# Nanobody variants against a Coriobacteriia flavin-nucleotide-binding protein

Target, a flavin-nucleotide-binding protein from Coriobacteriia: MAVMPKEVQDAFNQMKNVVLATSTPDGVPNVDPMGMKKVIDAETVYISDQFFNKTLANLKENQKVAITFWGDEGAYQIHGTATYINEGEQFEELKAWVDGCFAAMGAPITAKGGVLVHVDELFTCLPGPNAGAKLA

Starting nanobody (VHH): EVQLVESGGGLVQPGGSLTLSCAASGFTESSILMAWYRQAPGKKRELVAGIMIWGLYRYDDSVKGRFTISRDNAKNSVYLQMNSLRAEDTAVYYCARDDPRRTYKIELVWGQGTLVTVSS

Modelled complex:
Amino acid sequence: MAVMPKEVQDAFNQMKNVVLATSTPDGVPNVDPMGMKKVIDAETVYISDQFFNKTLANLKENQKVAITFWGDEGAYQIHGTATYINEGEQFEELKAWVDGCFAAMGAPITAKGGVLVHVDELFTCLPGPNAGAKLA
Amino acid sequence: EVQLVESGGGLVQPGGSLTLSCAASGFTESSILMAWYRQAPGKKRELVAGIMIWGLYRYDDSVKGRFTISRDNAKNSVYLQMNSLRAEDTAVYYCARDDPRRTYKIELVWGQGTLVTVSS
């Protein structure tokens, strides 16, 4: 379990998208860009499911994930453990936020579920002699 | 405290243009949703345009082709370019966004509004 520095939490929230990587148990990878996301706390991020397909299938059998995101302020990779949720009080609160955002702009899109990703390791992806270094 | 500050309103002739802008103060967290609403006298507040952090956008049919919403995520700001203005566009325009620090159902944060008057 790793604690994200505040600057990494801010970067996660500021990016247009983060890229979520999942895989089959045999290691066949899948990646998707994800826009409806937020930091929950220093050890946890959330990605909402409106249109998961291969990602959902992978998460049912393999909870190890990676997330990468980058911008002018830095580039990062998270290695994490995913928990898919589609019921319960925490999910209903997150769903209300997601559905409310789409409804406020008149879009007929709702959340089907979401993924809590617990941060196991954090790395920098900035180019240079320390590329790929572990931050936490 | 979080504050949204609109600017750019004013008096303009039909067919003219205005650019509205909205900046946040009091926090640096990015909103997923930014939007413009308007309220004409005696009418309820209505959506003009909305834009998500990744660029998905929607417009009310009455403004399509004339108005353009955009956002600058680095400056935590949203803009509305209004072209070919008509008398029916006269309203108080409000900037709105979600509060990224809340953990449940959306409660929009609103600006104080900026008046746009389109009059010959």

The site centred on a target helix bearing Trp97, Cys101, Phe102 and Met105, beside Met36 and the Lys37–Ile40 strand, with Gln14 and Lys16 at one edge. All structures and binding outcomes here were computed, not measured. Numbering is sequential along each chain, not by an antibody scheme. Each mutant was built on the template, meaning the best design so far, and compared with it.

## CDR1 beside target Met36

The first mutant changed isoleucine 32 to leucine and lysine 105 to glycine. The isoleucine had rested against target Met36 and Trp97, while the lysine grazed Glu93 and Ala96. The modelled interface deteriorated. No reliable pose emerged to show which mutation mattered.

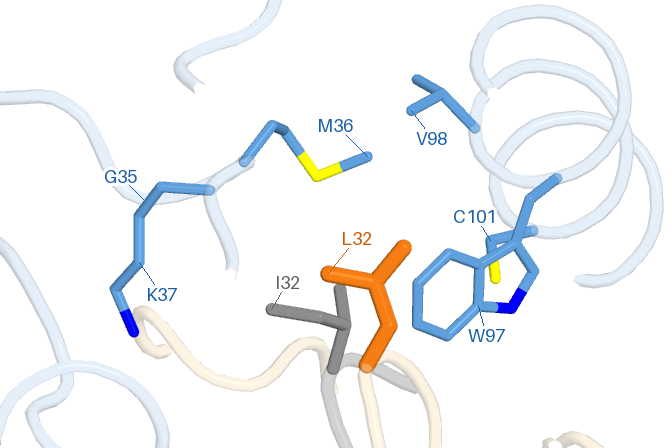
Isoleucine 32 (gray) to leucine (orange), with target residues including Met36, Trp97 and Cys101 in blue. Throughout, dashed lines are the polar contacts of just the one model drawn; the discussion ignores those that don't recur across predictions.

Next, isoleucine 32 to tryptophan was paired with threonine 103 to asparagine, where the threonine had brushed target Lys38 and Glu93. This was predicted to destabilize the complex. The binder's placement was uncertain, so crowding by the indole remained only a possibility.

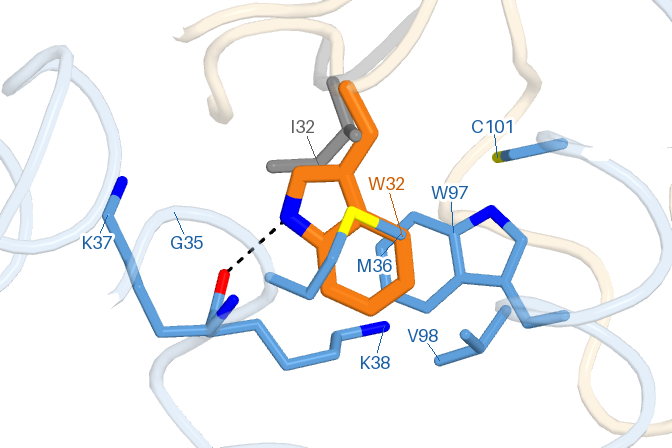
Isoleucine 32 to tryptophan, near target Met36, Lys38 and Trp97.

## CDR2 around target Phe102 and Met105

Tryptophan 54 to phenylalanine altered a ring that lay against target Lys16, Gly35, Met36 and Phe102. Predicted stability was about the same, and the template stayed. Phenylalanine kept all but Lys16, suggesting that a smaller ring sufficed. Binder Leu56 gained target Phe102, while binder Glu29 lost its salt bridge to target Lys6.

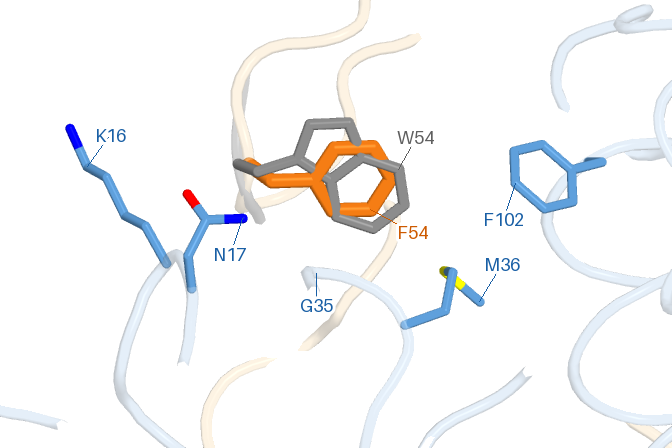
Tryptophan 54 to phenylalanine, beside target Gly35, Met36 and Phe102.

Isoleucine 51 to asparagine, arginine 58 to tyrosine and lysine 105 to histidine came together. The arginine had lain along target Met105–Ala107, hydrogen-bonding to the backbone; the other two made marginal contact. The modelled interface deteriorated sharply, leaving no dependable pose. Losing the arginine's bonds may have contributed.

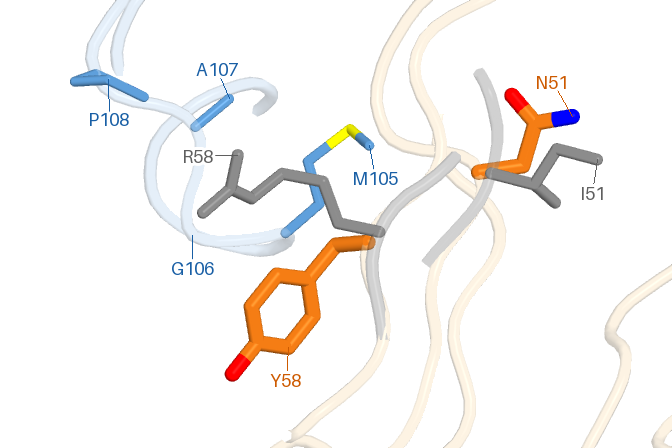
Arginine 58 to tyrosine and isoleucine 51 to asparagine, overlaid on the template's pose by target Met105–Pro108.

Methionine 52 to valine accompanied arginine 102 to glycine. The methionine had nestled among target Met36, Cys101, Phe102 and Met105, and the arginine's backbone bonded to target Lys38. The pair was predicted to destabilize the complex greatly and could not be placed reliably. Valine may have lacked reach, or glycine may have loosened CDR3.

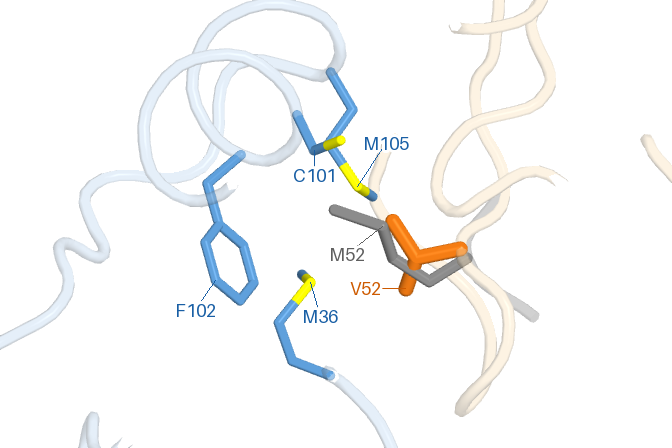
Methionine 52 to valine, overlaid on the template's pose among target Met36, Cys101, Phe102 and Met105.

## CDR3 and CDR2 on either side of the site

Aspartate 98 to glutamate lengthened a side chain that hydrogen-bonded to target Trp97 and touched Cys101. The modelled interface improved, and this became the template. Glutamate kept both partners, while binder contacts with target Lys6 and Lys16 disappeared, so the contacts did not explain the gain.

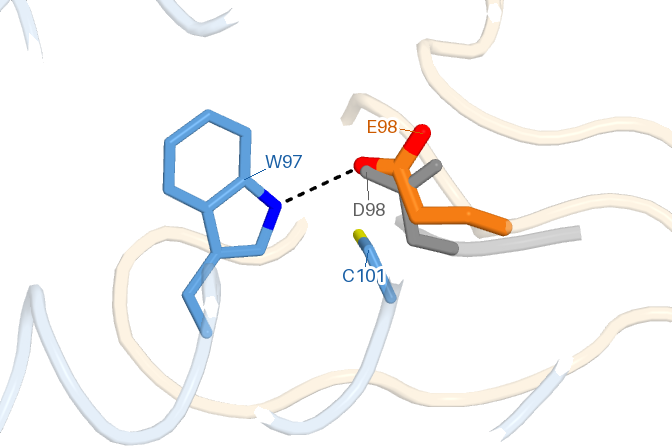
Aspartate 98 to glutamate, with target Trp97 and Cys101.

Tyrosine 104 to methionine replaced a ring leaning on target Glu93. The modelled interface was essentially unchanged, and tyrosine was retained. Methionine met the same residue, so that contact apparently needed no ring.

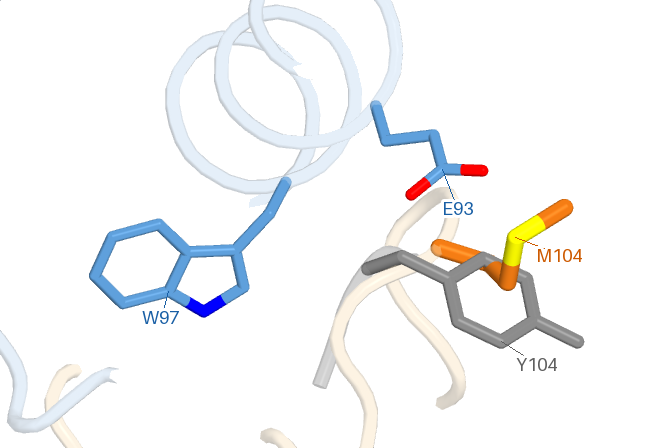
Tyrosine 104 to methionine, near target Glu93 and Trp97.

Another mutant combined methionine 52 to leucine, tryptophan 54 to phenylalanine and tyrosine 104 to arginine. The first two residues had shared target Met36 and Phe102, and the third touched Glu93. The combination was predicted to destabilize the complex. Leucine lost target Met36 and Cys101, phenylalanine traded Phe102 for Lys16, and arginine formed a salt bridge with Glu89. Thinner hydrophobic packing plausibly outweighed the new bridge.

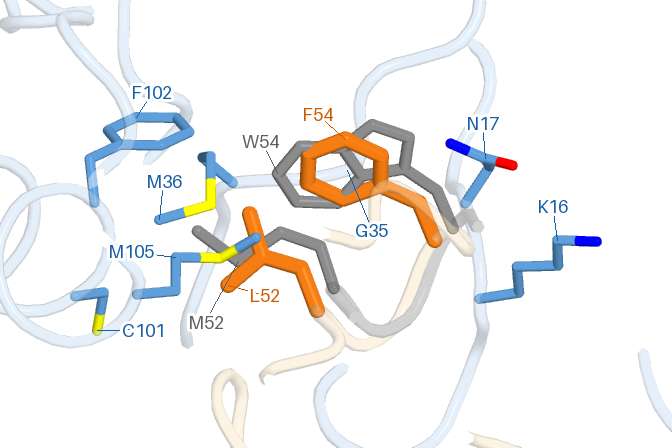
Tryptophan 54 to phenylalanine and methionine 52 to leucine, around target Met36, Phe102 and Met105.

Serine 30 to threonine, glycine 50 to valine and leucine 56 to glutamate followed. The serine had touched target Gln14, the glycine skimmed Met105, and the leucine lay loosely by Phe102, Met105 and Ile109. The modelled interface deteriorated severely, with no trustworthy pose. Added bulk or charge beside this nonpolar patch could have been responsible.

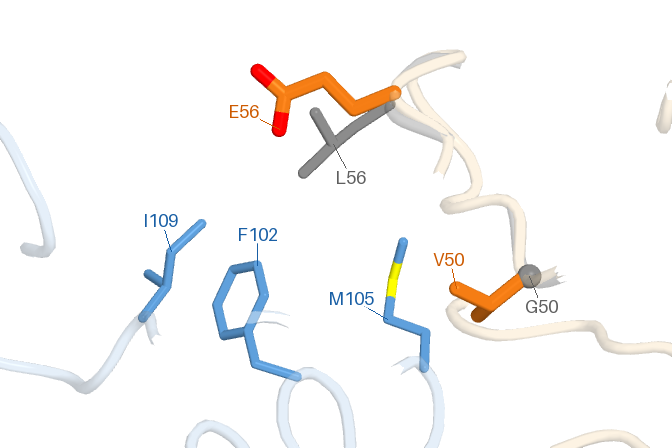
Leucine 56 to glutamate and glycine 50 to valine, overlaid on the template's pose near target Phe102, Met105 and Ile109.

Tryptophan 54 to tyrosine revisited the ring against target Gly35, Met36 and Phe102. This single mutation was predicted to destabilize the complex strongly, and the pose became uncertain. Since phenylalanine had been tolerated on the earlier template, the cost may have come from burying a hydroxyl without a partner.

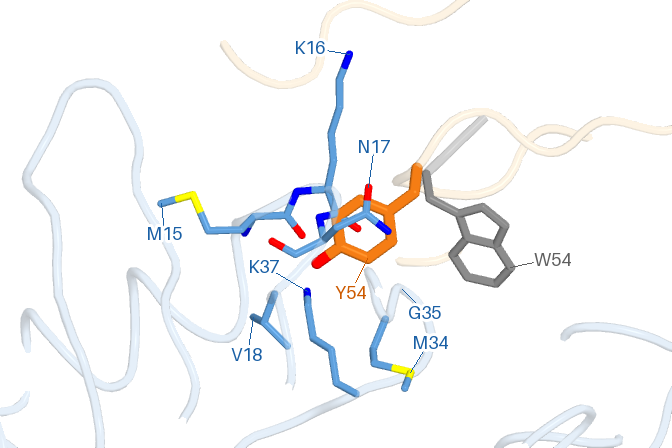
Tryptophan 54 to tyrosine, overlaid on the template's pose near target Lys16, Val18 and Gly35.

## The helix face at target Gly100

Leucine 33 to methionine was joined by isoleucine 106 to valine. The leucine had contacted target Cys101, Ala104 and Met105, and the isoleucine Gly100 and Cys101. Together they were predicted to stabilize the complex, and both were carried forward. Methionine kept the same partners, valine exchanged target Cys101 for Trp97, and binder Tyr104 gained a backbone hydrogen bond to that tryptophan as binder Glu98 lost its bond there. The loops may have settled better on the helix, though neither mutation was tested alone.

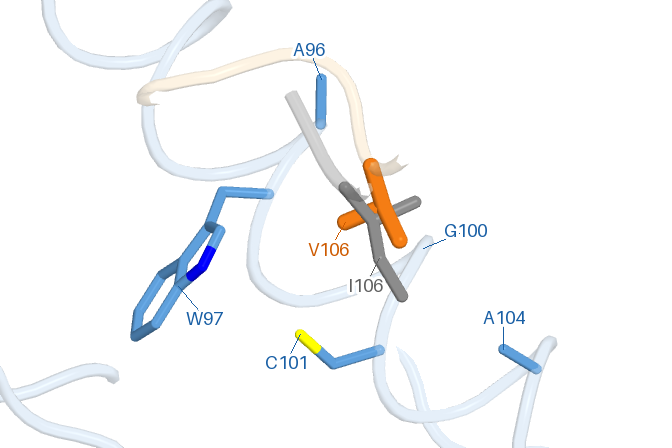
Isoleucine 106 to valine, over target Trp97, Gly100 and Cys101.

Then came serine 30 to asparagine, threonine 103 to isoleucine and valine 106 to phenylalanine. The serine had only grazed target Gln14, the threonine's backbone bonded to Lys38, and the valine covered Trp97 and Gly100. The modelled interface improved, and all three entered the template. Asparagine hydrogen-bonded to the backbone of target Gln14, isoleucine kept the Lys38 bond and reached Ile40, and phenylalanine spanned Trp97, Gly100, Cys101 and Ala104. The small glycine and alanine probably left room for a ring, but any of the three mutations could have helped.

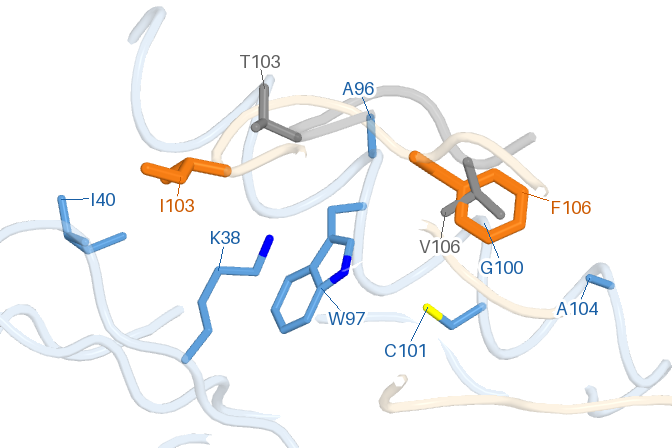
Valine 106 to phenylalanine and threonine 103 to isoleucine, with target Lys38, Ile40, Trp97 and Gly100.

## CDR1 and CDR2 from centre to rim

Isoleucine 32 to leucine was now made alone, at a residue touching target Met36, Trp97 and Cys101. The modelled interface deteriorated. Leucine held only Trp97, suggesting that branching mattered as well as hydrophobicity.

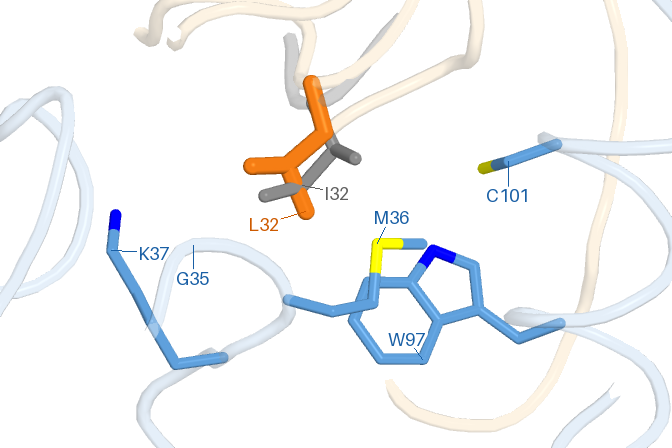
Isoleucine 32 to leucine, among target Met36, Trp97 and Cys101.

Arginine 58 to glycine removed a side chain that ran along target Met105–Ala107 and bonded to the Gly106 backbone. It was predicted to destabilize the complex greatly. Glycine scarcely reached Met105, and binder Ile32 lost target Met36 and Trp97, so the arginine probably helped to seat the whole binder.

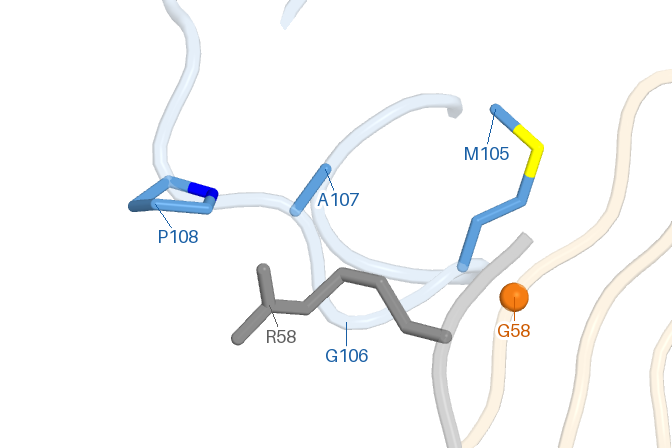
Arginine 58 to glycine, beside target Met105–Pro108.

Isoleucine 32 to glutamate, tryptophan 54 to phenylalanine and arginine 58 to lysine changed residues touching target Trp97, Phe102 and Gly106, respectively. The modelled interface deteriorated steeply, and no pose was credible. A carboxylate in nonpolar surroundings was one possible cause, and loss of the guanidinium another.

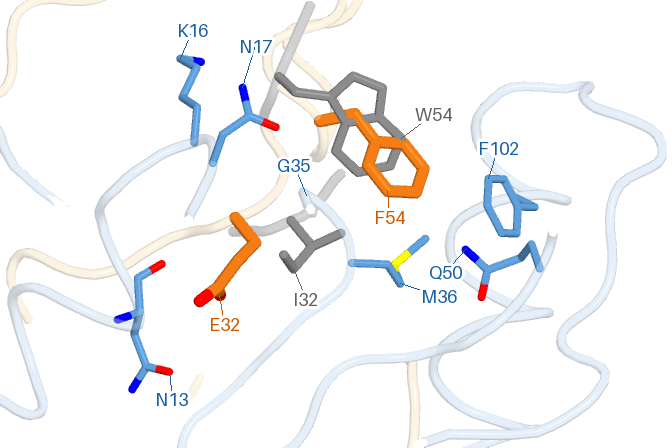
Tryptophan 54 to phenylalanine and isoleucine 32 to glutamate, with target Lys16, Met36 and Phe102.

Isoleucine 53 to aspartate was combined with tryptophan 54 to phenylalanine and tyrosine 104 to arginine. The isoleucine had met target Met15 and Lys16; the tryptophan Gly35, Met36 and Phe102; and the tyrosine Gln90, Glu93 and Leu94. This mutant was predicted to destabilize the complex. Phenylalanine kept its partners, but aspartate lost Met15 and arginine merely brushed Glu93, making those two the likelier causes. Hydrogen bonds to target Gln90, Trp97 and Lys38 also vanished.

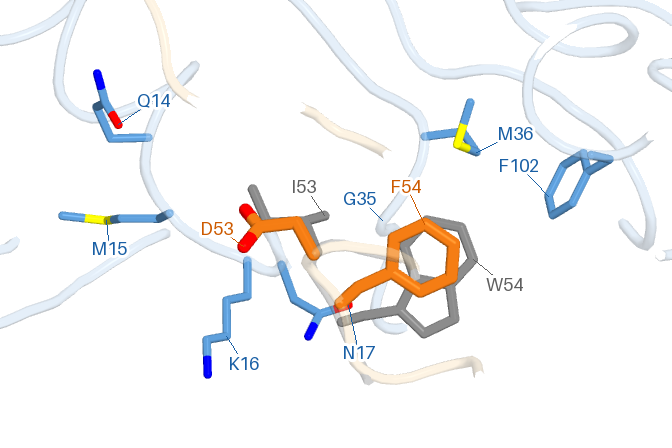
Tryptophan 54 to phenylalanine and isoleucine 53 to aspartate, near target Met15, Lys16 and Met36.

Glutamate 29 to tyrosine came with isoleucine 32 to proline and tryptophan 54 to phenylalanine. The glutamate had touched target Asn13, close to the like-charged Asp10, and the others both contacted Met36. The modelled interface deteriorated drastically. None of the new residues held a consistent contact, perhaps because proline distorted CDR1.

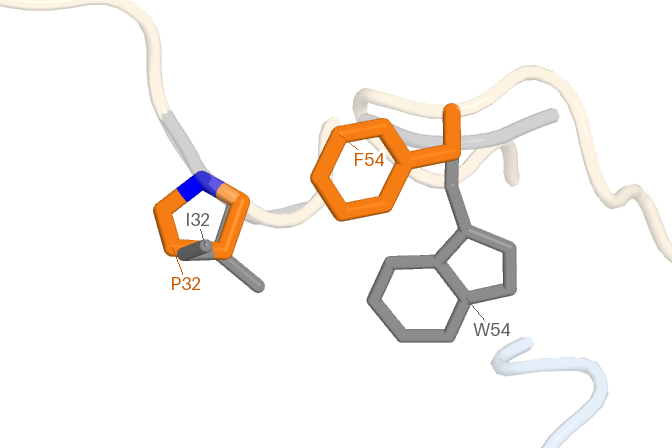
Tryptophan 54 to phenylalanine and isoleucine 32 to proline, with the template overlaid on the mutant's pose and no target residue near enough to draw.

## The whole interface

The best design carried serine 30 to asparagine, leucine 33 to methionine, aspartate 98 to glutamate, threonine 103 to isoleucine and isoleucine 106 to phenylalanine. Its interface was confidently modelled and greatly improved over the start.

Final sequence: EVQLVESGGGLVQPGGSLTLSCAASGFTENSIMMAWYRQAPGKKRELVAGIMIWGLYRYDDSVKGRFTISRDNAKNSVYLQMNSLRAEDTAVYYCAREDPRRIYKFELVWGQGTLVTVSS

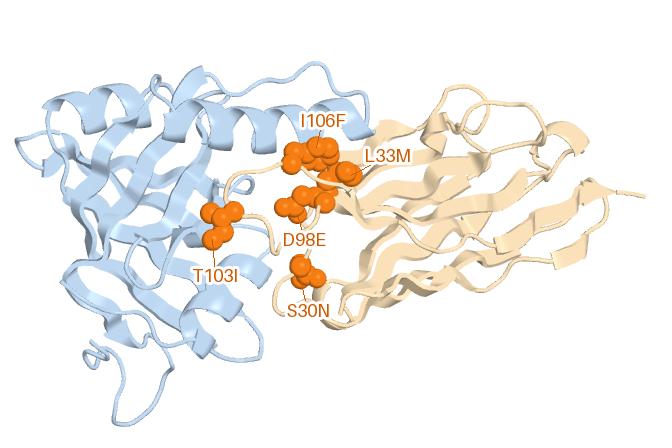
The final complex, with the target pale blue, the binder pale orange and the side chains changed from the start as orange spheres.

The predictions favored closely fitted nonpolar side chains over target Met36 and the Trp97–Met105 helix: isoleucine at binder position 32, methionine at 52, and tryptophan or phenylalanine at 54. Binder Met33, Ile103 and Phe106 also suited the site, though each arrived with other mutations. Around this core, they favored hydrogen bonds from binder Arg58 to the target Gly106 backbone, Glu98 to target Trp97, and possibly Asn30 to target Gln14, with the CDR3 backbone bonded to target Lys38.

The clearest things to avoid in the binder were leucine at 32, tyrosine at 54 and glycine at 58. Combined mutants also argued, less directly, against shortening residue 52 or placing acidic side chains at 32, 53 or 56.